# A nanobody interface on a bacterial TIR domain

## The starting design and its site

The starting design was a 112-residue nanobody (VHH), modelled across strands, a helix and adjoining loops of a TIR domain-containing protein from Candidatus Aminicenantes bacterium. All structures and binding effects described here were computed, not measured.

Target sequence: MPPPESPIESKDAIRQIFISYSHKDKKFVNRLTIDLENAGMNVWVDEKKIKVGDSIPQKVEEGISGCDFFCLVISRHSVNSKWVEREYRTALNMQLSPGTTPKILPLLIEGVELPLLLREIKYADFSRDYKSGFNDLLNAIKKQ

Starting nanobody sequence: EVQLVESGGGLVQAGGSLRLSCVASGITLGNGPLAWYRQPPGNERDWVATIFYEGTNYADSVKGRFTVSRDNAKNTLYLQMNSLEPEDTATYYCWDYKHRIWGQGTLVTVSS

Predicted starting complex, target first:
Amino acid sequence: MPPPESPIESKDAIRQIFISYSHKDKKFVNRLTIDLENAGMNVWVDEKKIKVGDSIPQKVEEGISGCDFFCLVISRHSVNSKWVEREYRTALNMQLSPGTTPKILPLLIEGVELPLLLREIKYADFSRDYKSGFNDLLNAIKKQ
Amino acid sequence: EVQLVESGGGLVQAGGSLRLSCVASGITLGNGPLAWYRQPPGNERDWVATIFYEGTNYADSVKGRFTVSRDNAKNTLYLQMNSLEPEDTATYYCWDYKHRIWGQGTLVTVSS
């Protein structure tokens, strides 16, 4: 017996947003989570105590490959660490894998200079005005 | 062959409970986002719940009554449905975000 047609197209599925951030930026992420959930999305957060040499476990990496967006929170607490480079490389490696990969979206929350690796990637800018940054984020999600 | 197969649906009286299972073959479900959706008769599909690692999100209509879980050793996603109401009547589908595949559905009918 042939399988039934899918009742839901992929564009109609609830968007899965993964947010990686320094534990010191928790207030921003708590607000963003509420706002994204109110906009109809599922939000998953991974709070990091950023230290030299930290890495993403392979099982976490495998899990986030199914999300629609991999958001990196960029602040004075995260901007100059090996953590940012590893998170970006991890997300980039996911984009080379077969199947669905998340779009990488930096979230700039303070007036800091983006790391070199992230400067050419479209980002959401919350650093001057939260509402403007949130609109940038929503527009990036809708284009997907 | 890659597929998701739901089971555990059936007829149940209001106030009762059911546990739905979604077994994957040909792929490993893993720790990525997995979801339950449902389609009530004659209506559009509705999101029910999503699990990602140990985290869960639920639609407001099922919070406190439904629990999503996974057992990676059995390659199975579960939905425990308690305190069922006639409005929960629907065909329930599992969805794997990573592999972009749906299950075939299992019908749940809740009688008053």

Residues were numbered sequentially along each chain, not by an antibody scheme. In the binder's CDR2, F52 lay in a largely hydrophobic patch formed by target F18, W44, G63, I64 and C67. Binder T50 and N57 covered target strand residues N42 and W44, while binder Y53 reached the helix. CDR1 contributed P33, and CDR3 contributed Y97 and R100. Framework residues Y37, R45, W47 and W102 met the target between I8 and I14.

Each mutant was made from, and compared with, the best design so far, called the reference. Initially this was the starting design.

## Contacts with the target helix and adjoining loop

According to the model, Y53A probably impaired recognition of the target severely. Binder Y53 had rested against target K59 and V60 and hydrogen-bonded to their backbones. The mutant could not be placed reliably, so its contacts were unknown, but alanine by itself presumably offered too little to replace the ring in this setting.

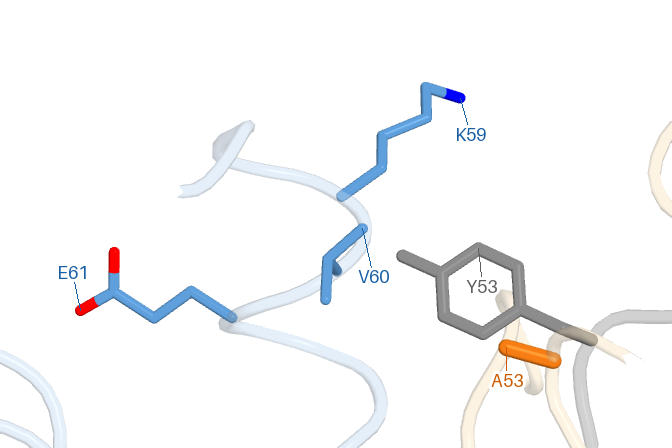
Y53A laid onto the reference pose near target K59, V60 and E61, with the old side chain gray, the new one orange and target residues blue. The close-ups each come from a single predicted structure, whose polar contacts are dashed; the text counts only contacts that most of the models share.

With E54D present, the binder's hold on the target was predicted to loosen greatly. Binder E54 had no persistent target contact, and the mutant gave no dependable pose. The change kept the charge and removed only a methylene group, and the contacts did not explain its cost.

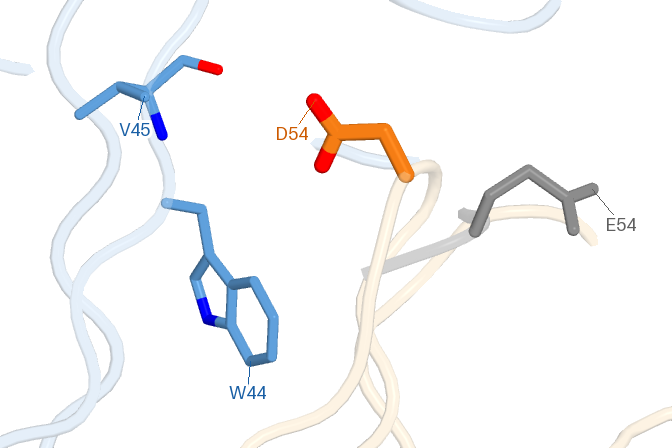
E54D laid onto the reference pose, with target W44 and V45.

As for P33A, the modelled binding was far weaker than that of the reference. Binder P33 had fitted against target Q16, G66 and C67, and no clear binding mode emerged without it. Proline both supplies a compact nonpolar surface and restrains the backbone, and either property may have mattered.

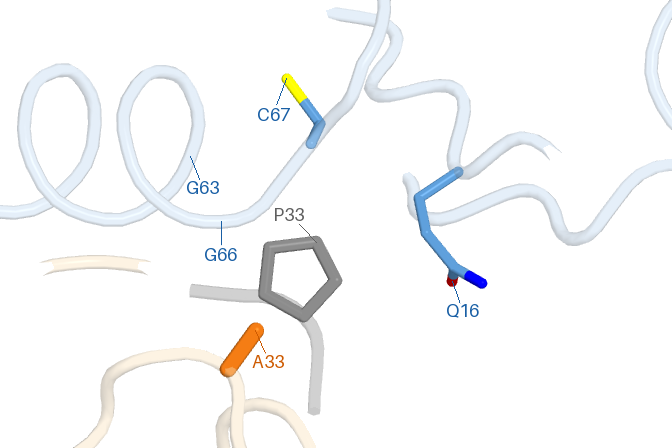
P33A beside target Q16, G63, G66 and C67.

R100S was classed as strongly lowering predicted affinity. Binder R100 had formed a salt bridge with target D68, which a short, neutral serine could not reproduce. Losing that pairing was a plausible cause, although the mutant's position on the target was uncertain.

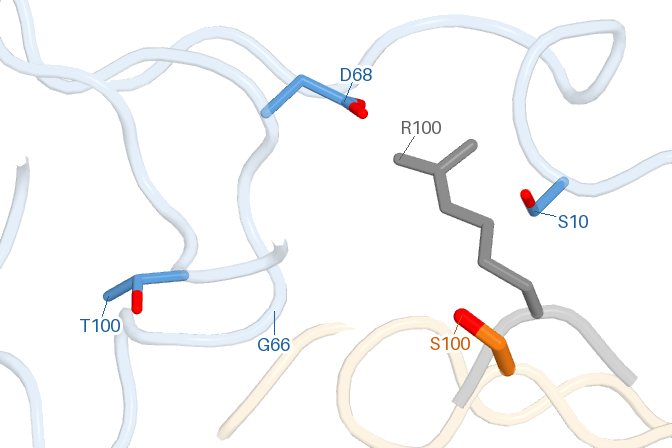
R100S with target S10, G66, D68 and T100.

## The face over the target strands

In the model, T50G/G55S/T56L probably caused a large loss of recognition. Binder T50 had hydrogen-bonded to target N42 and leaned on target W44, which binder G55 and T56 only grazed. No reliable complex was obtained. Removing the threonine side chain or altering the loop's flexibility could have been responsible, but the changes could not be separated.

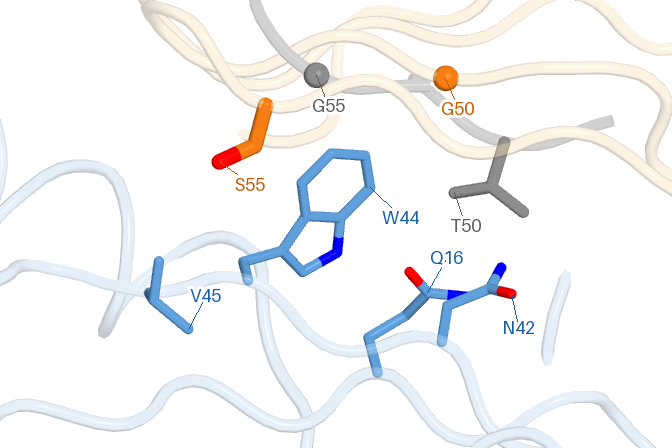
T50G/G55S near target Q16, N42, W44 and V45.

When N31E/N57K/Y97F was introduced, the binder's grip was expected to slacken sharply. Binder N31 had only brushed target G63, whereas binder N57 lay against target N42 and W44. Binder Y97 had contacted target A13, I14 and Q16, hydrogen-bonding to Q16 and the I14 backbone. The mutant added two charges and removed a hydroxyl, and with no trustworthy pose, no single change could be blamed.

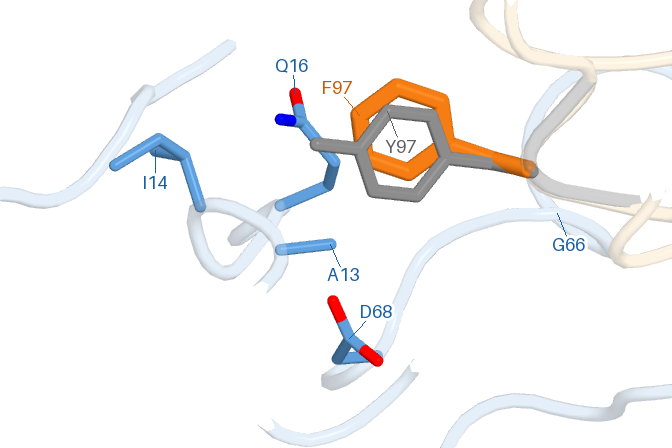
Y97F laid onto the reference pose, with target A13, I14, Q16, G66 and D68.

In the case of N31L/T50S/I51M, the binder was computed to bind much more loosely, and its placement was unresolved. Binder N31 and I51 had made only marginal contact, with target G63 and W44 respectively. T50S altered the best-connected position of the three, but the other changes could also have disturbed the loops.

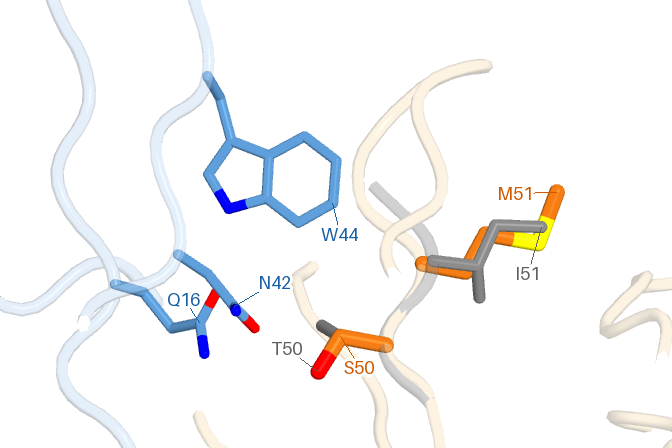
T50S/I51M laid onto the reference pose, with target Q16, N42 and W44.

N57F was predicted to be strongly affinity-lowering. Binder N57 had sat against target N42 and W44, and the mutant found no convincing pose. Although an aromatic ring can pair well with tryptophan, phenylalanine may have been too bulky for a space occupied by a small polar amide.

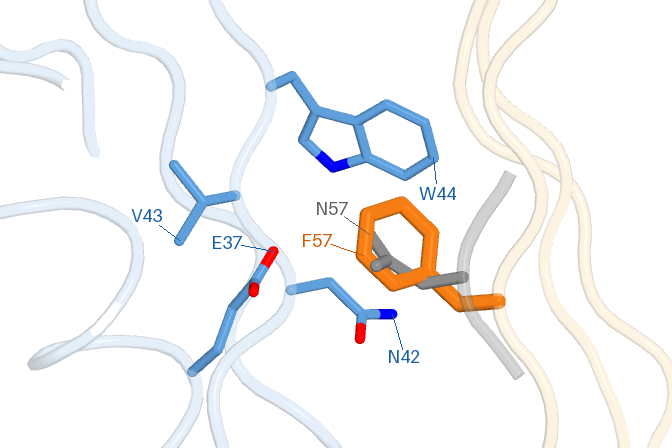
N57F beside target E37, N42, V43 and W44.

## The rim of the hydrophobic patch

The model indicated that P33N probably weakened recognition greatly. It gave no dependable picture of what replaced the proline's contacts with target Q16, G66 and C67. Since both alanine and asparagine had fared badly, the shape or rigidity of proline appeared important at this position.

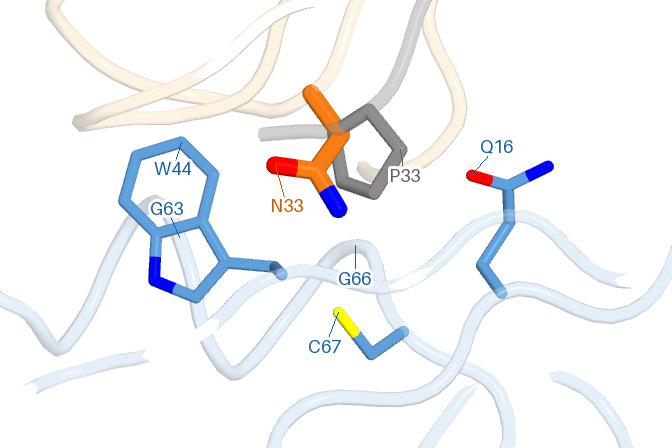
P33N with target Q16, W44, G63, G66 and C67.

With Y53H in place, the predicted hold on the target became far looser. Histidine retained an aromatic ring, but a shorter and more polar one, which may not have reproduced the tyrosine's fit against target K59 and V60. The modelled complex was too uncertain to confirm this.

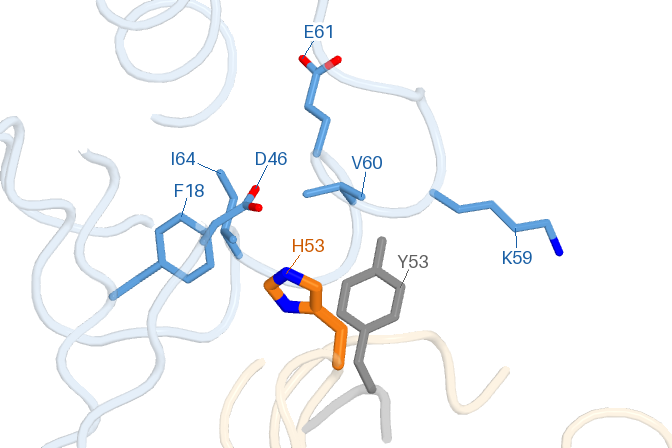
Y53H laid onto the reference pose, with target residues including K59, V60 and I64.

For Y53E, computed binding was also far weaker than in the reference, with no well-defined pose. An acid might have paired with target K59, but any such attraction apparently failed to offset the loss of the tyrosine's contacts. Glutamate was also a poor chemical match for target V60.

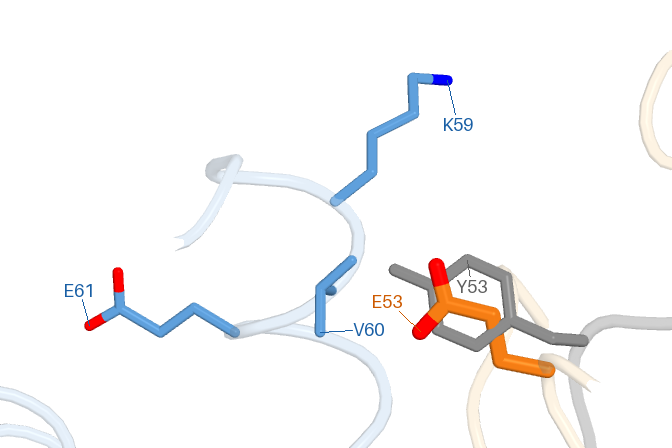
Y53E laid onto the reference pose near target K59, V60 and E61.

T50S alone was classed as lowering predicted affinity, plainly but less drastically. Serine kept the hydrogen bond to target N42 and the contact with target W44, yet the binder shifted. Binder P33 lost target Q16 and C67, binder Y37 no longer rested on target A13, and binder D46 approached the like-charged target D12. New contacts, from the binder G32 backbone to target E62 and from binder F52 to target K59, did not compensate. The threonine methyl group thus seemed to help seat the whole binder. None of the changes up to this point was kept.

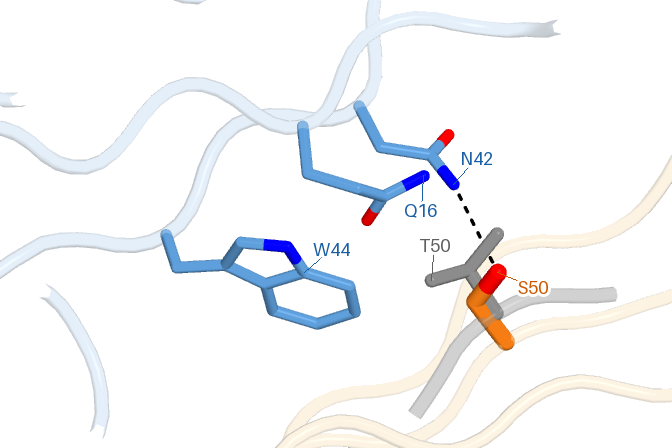
T50S beside target Q16, N42 and W44.

According to the model, N31Y probably enhanced recognition of the target. Where binder N31 had scarcely reached target G63, the tyrosine lay against target K59, whose long aliphatic stem suits an aromatic face. Binder F52 also gained contact with target V60, while binder Y53 lost its hydrogen bonds to the backbone of target K59 and V60. The added packing apparently outweighed that loss, and this mutant became the reference.

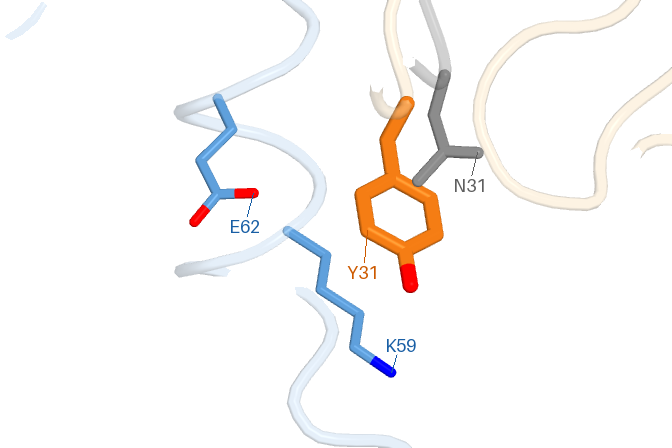
N31Y with target K59 and E62.

## CDR3 and the loop after the helix

Once Y97N was added to the N31Y reference, the binder's hold was predicted to tighten. Asparagine gave up the tyrosine's contacts with target A13 and I14 and its hydrogen bond to target Q16. It still touched Q16, however, and now hydrogen-bonded to target D68 and the backbone of target G66. Binder K98 also settled against G66, although binder R100 came near the like-charged target R15 and binder F52 lost target V60. A small amide seemed well suited to the polar groups at the end of the helix, and the change was carried forward.

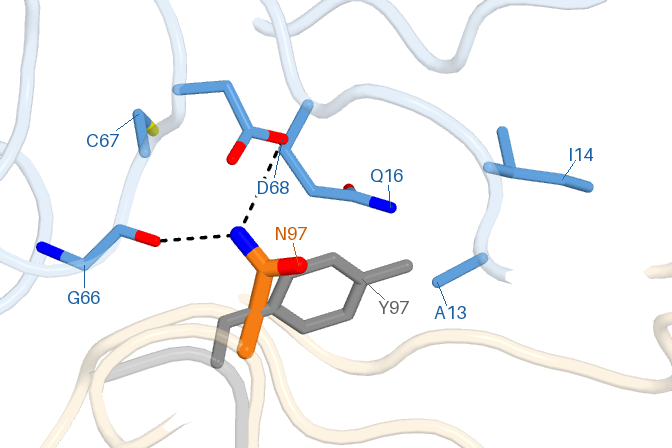
Y97N among target A13, I14, Q16, G66, C67 and D68.

## CDR2 between helix and strand

As for Y53A/E54D/G55N, the mutant was computed to bind more tightly than the N31Y/Y97N reference. Binder A53 still touched target K59 and V60, and binder D54 formed a salt bridge with K59 where glutamate had made no lasting contact. Binder N55 rested on target W44, which glycine had only skimmed. Binder F52 regained target V60, and the backbone of binder K98 hydrogen-bonded to target T100. All three changes entered the reference.

Y53A and E54D had each been very unfavorable in the starting design. The tyrosine may have become dispensable once its hydrogen bonds disappeared with N31Y, or the three neighboring changes may have reshaped the loop together. No mutant isolated the source of the gain.

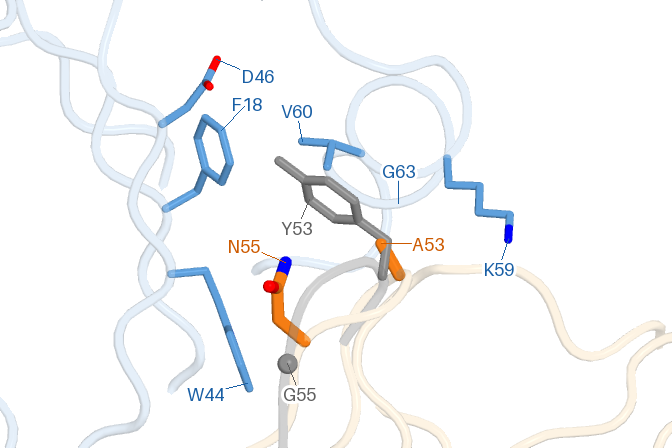
Y53A/G55N with target residues including W44, K59 and V60.

F52H, made on this new reference, was predicted to be affinity-lowering. Binder F52 had contacted target F18, W44, V60, G63, I64 and C67, whereas histidine kept only W44 and G63, adding a hydrogen bond to the G63 backbone. Neighboring contacts rearranged: binder P33 lost target C67, binder T50 moved its packing from target W44 to N42, and binder A53 moved from target V60 to W44. The binder Y31 backbone gained a hydrogen bond to target E62. The new polar bonds apparently could not replace the buried phenyl ring, and the change was not kept.

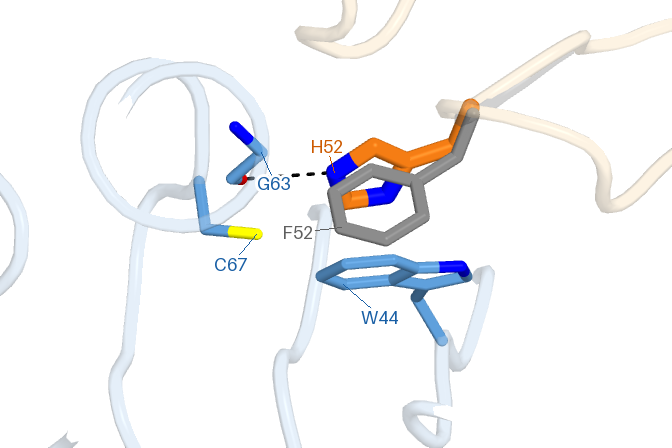
F52H, with the reference binder laid onto the new pose, beside target W44, G63 and C67.

## The interface as a whole

The best design carried N31Y/Y53A/E54D/G55N/Y97N. It was predicted to bind far better than the starting design, and its interface was modelled with confidence.

Final nanobody sequence: EVQLVESGGGLVQAGGSLRLSCVASGITLGYGPLAWYRQPPGNERDWVATIFADNTNYADSVKGRFTVSRDNAKNTLYLQMNSLEPEDTATYYCWDNKHRIWGQGTLVTVSS

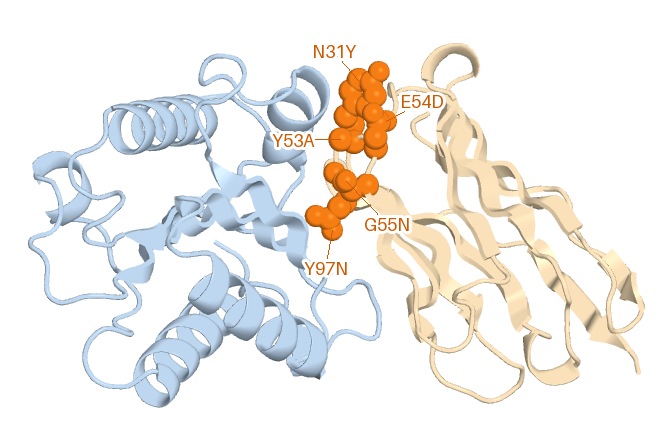
The final complex, with the target pale blue, the binder pale orange and side chains that differ from the start shown as orange spheres.

The predictions favored a nonpolar aromatic at binder position 52, filling the patch around target F18, W44 and I64. It was flanked by proline at binder position 33 and threonine at 50, with framework Y37 and W47 over target I14. Along the helix, the preferred binder met target K59 with a tyrosine at 31 and an aspartate at 54, the latter accompanied by alanine at 53 and asparagine at 55. Near target G66 and D68, the predictions favored a small hydrogen-bonding amide at binder position 97 and arginine at 100.

They argued against replacing binder P33, trimming binder T50 or R100 to serine, putting a polar ring at 52, or placing a bulky aromatic at 57. Isolated changes at binder positions 53 and 54 were also disfavored in the starting design. Shorter side chains there were favored only together, alongside G55N, in a binder that already carried N31Y and Y97N.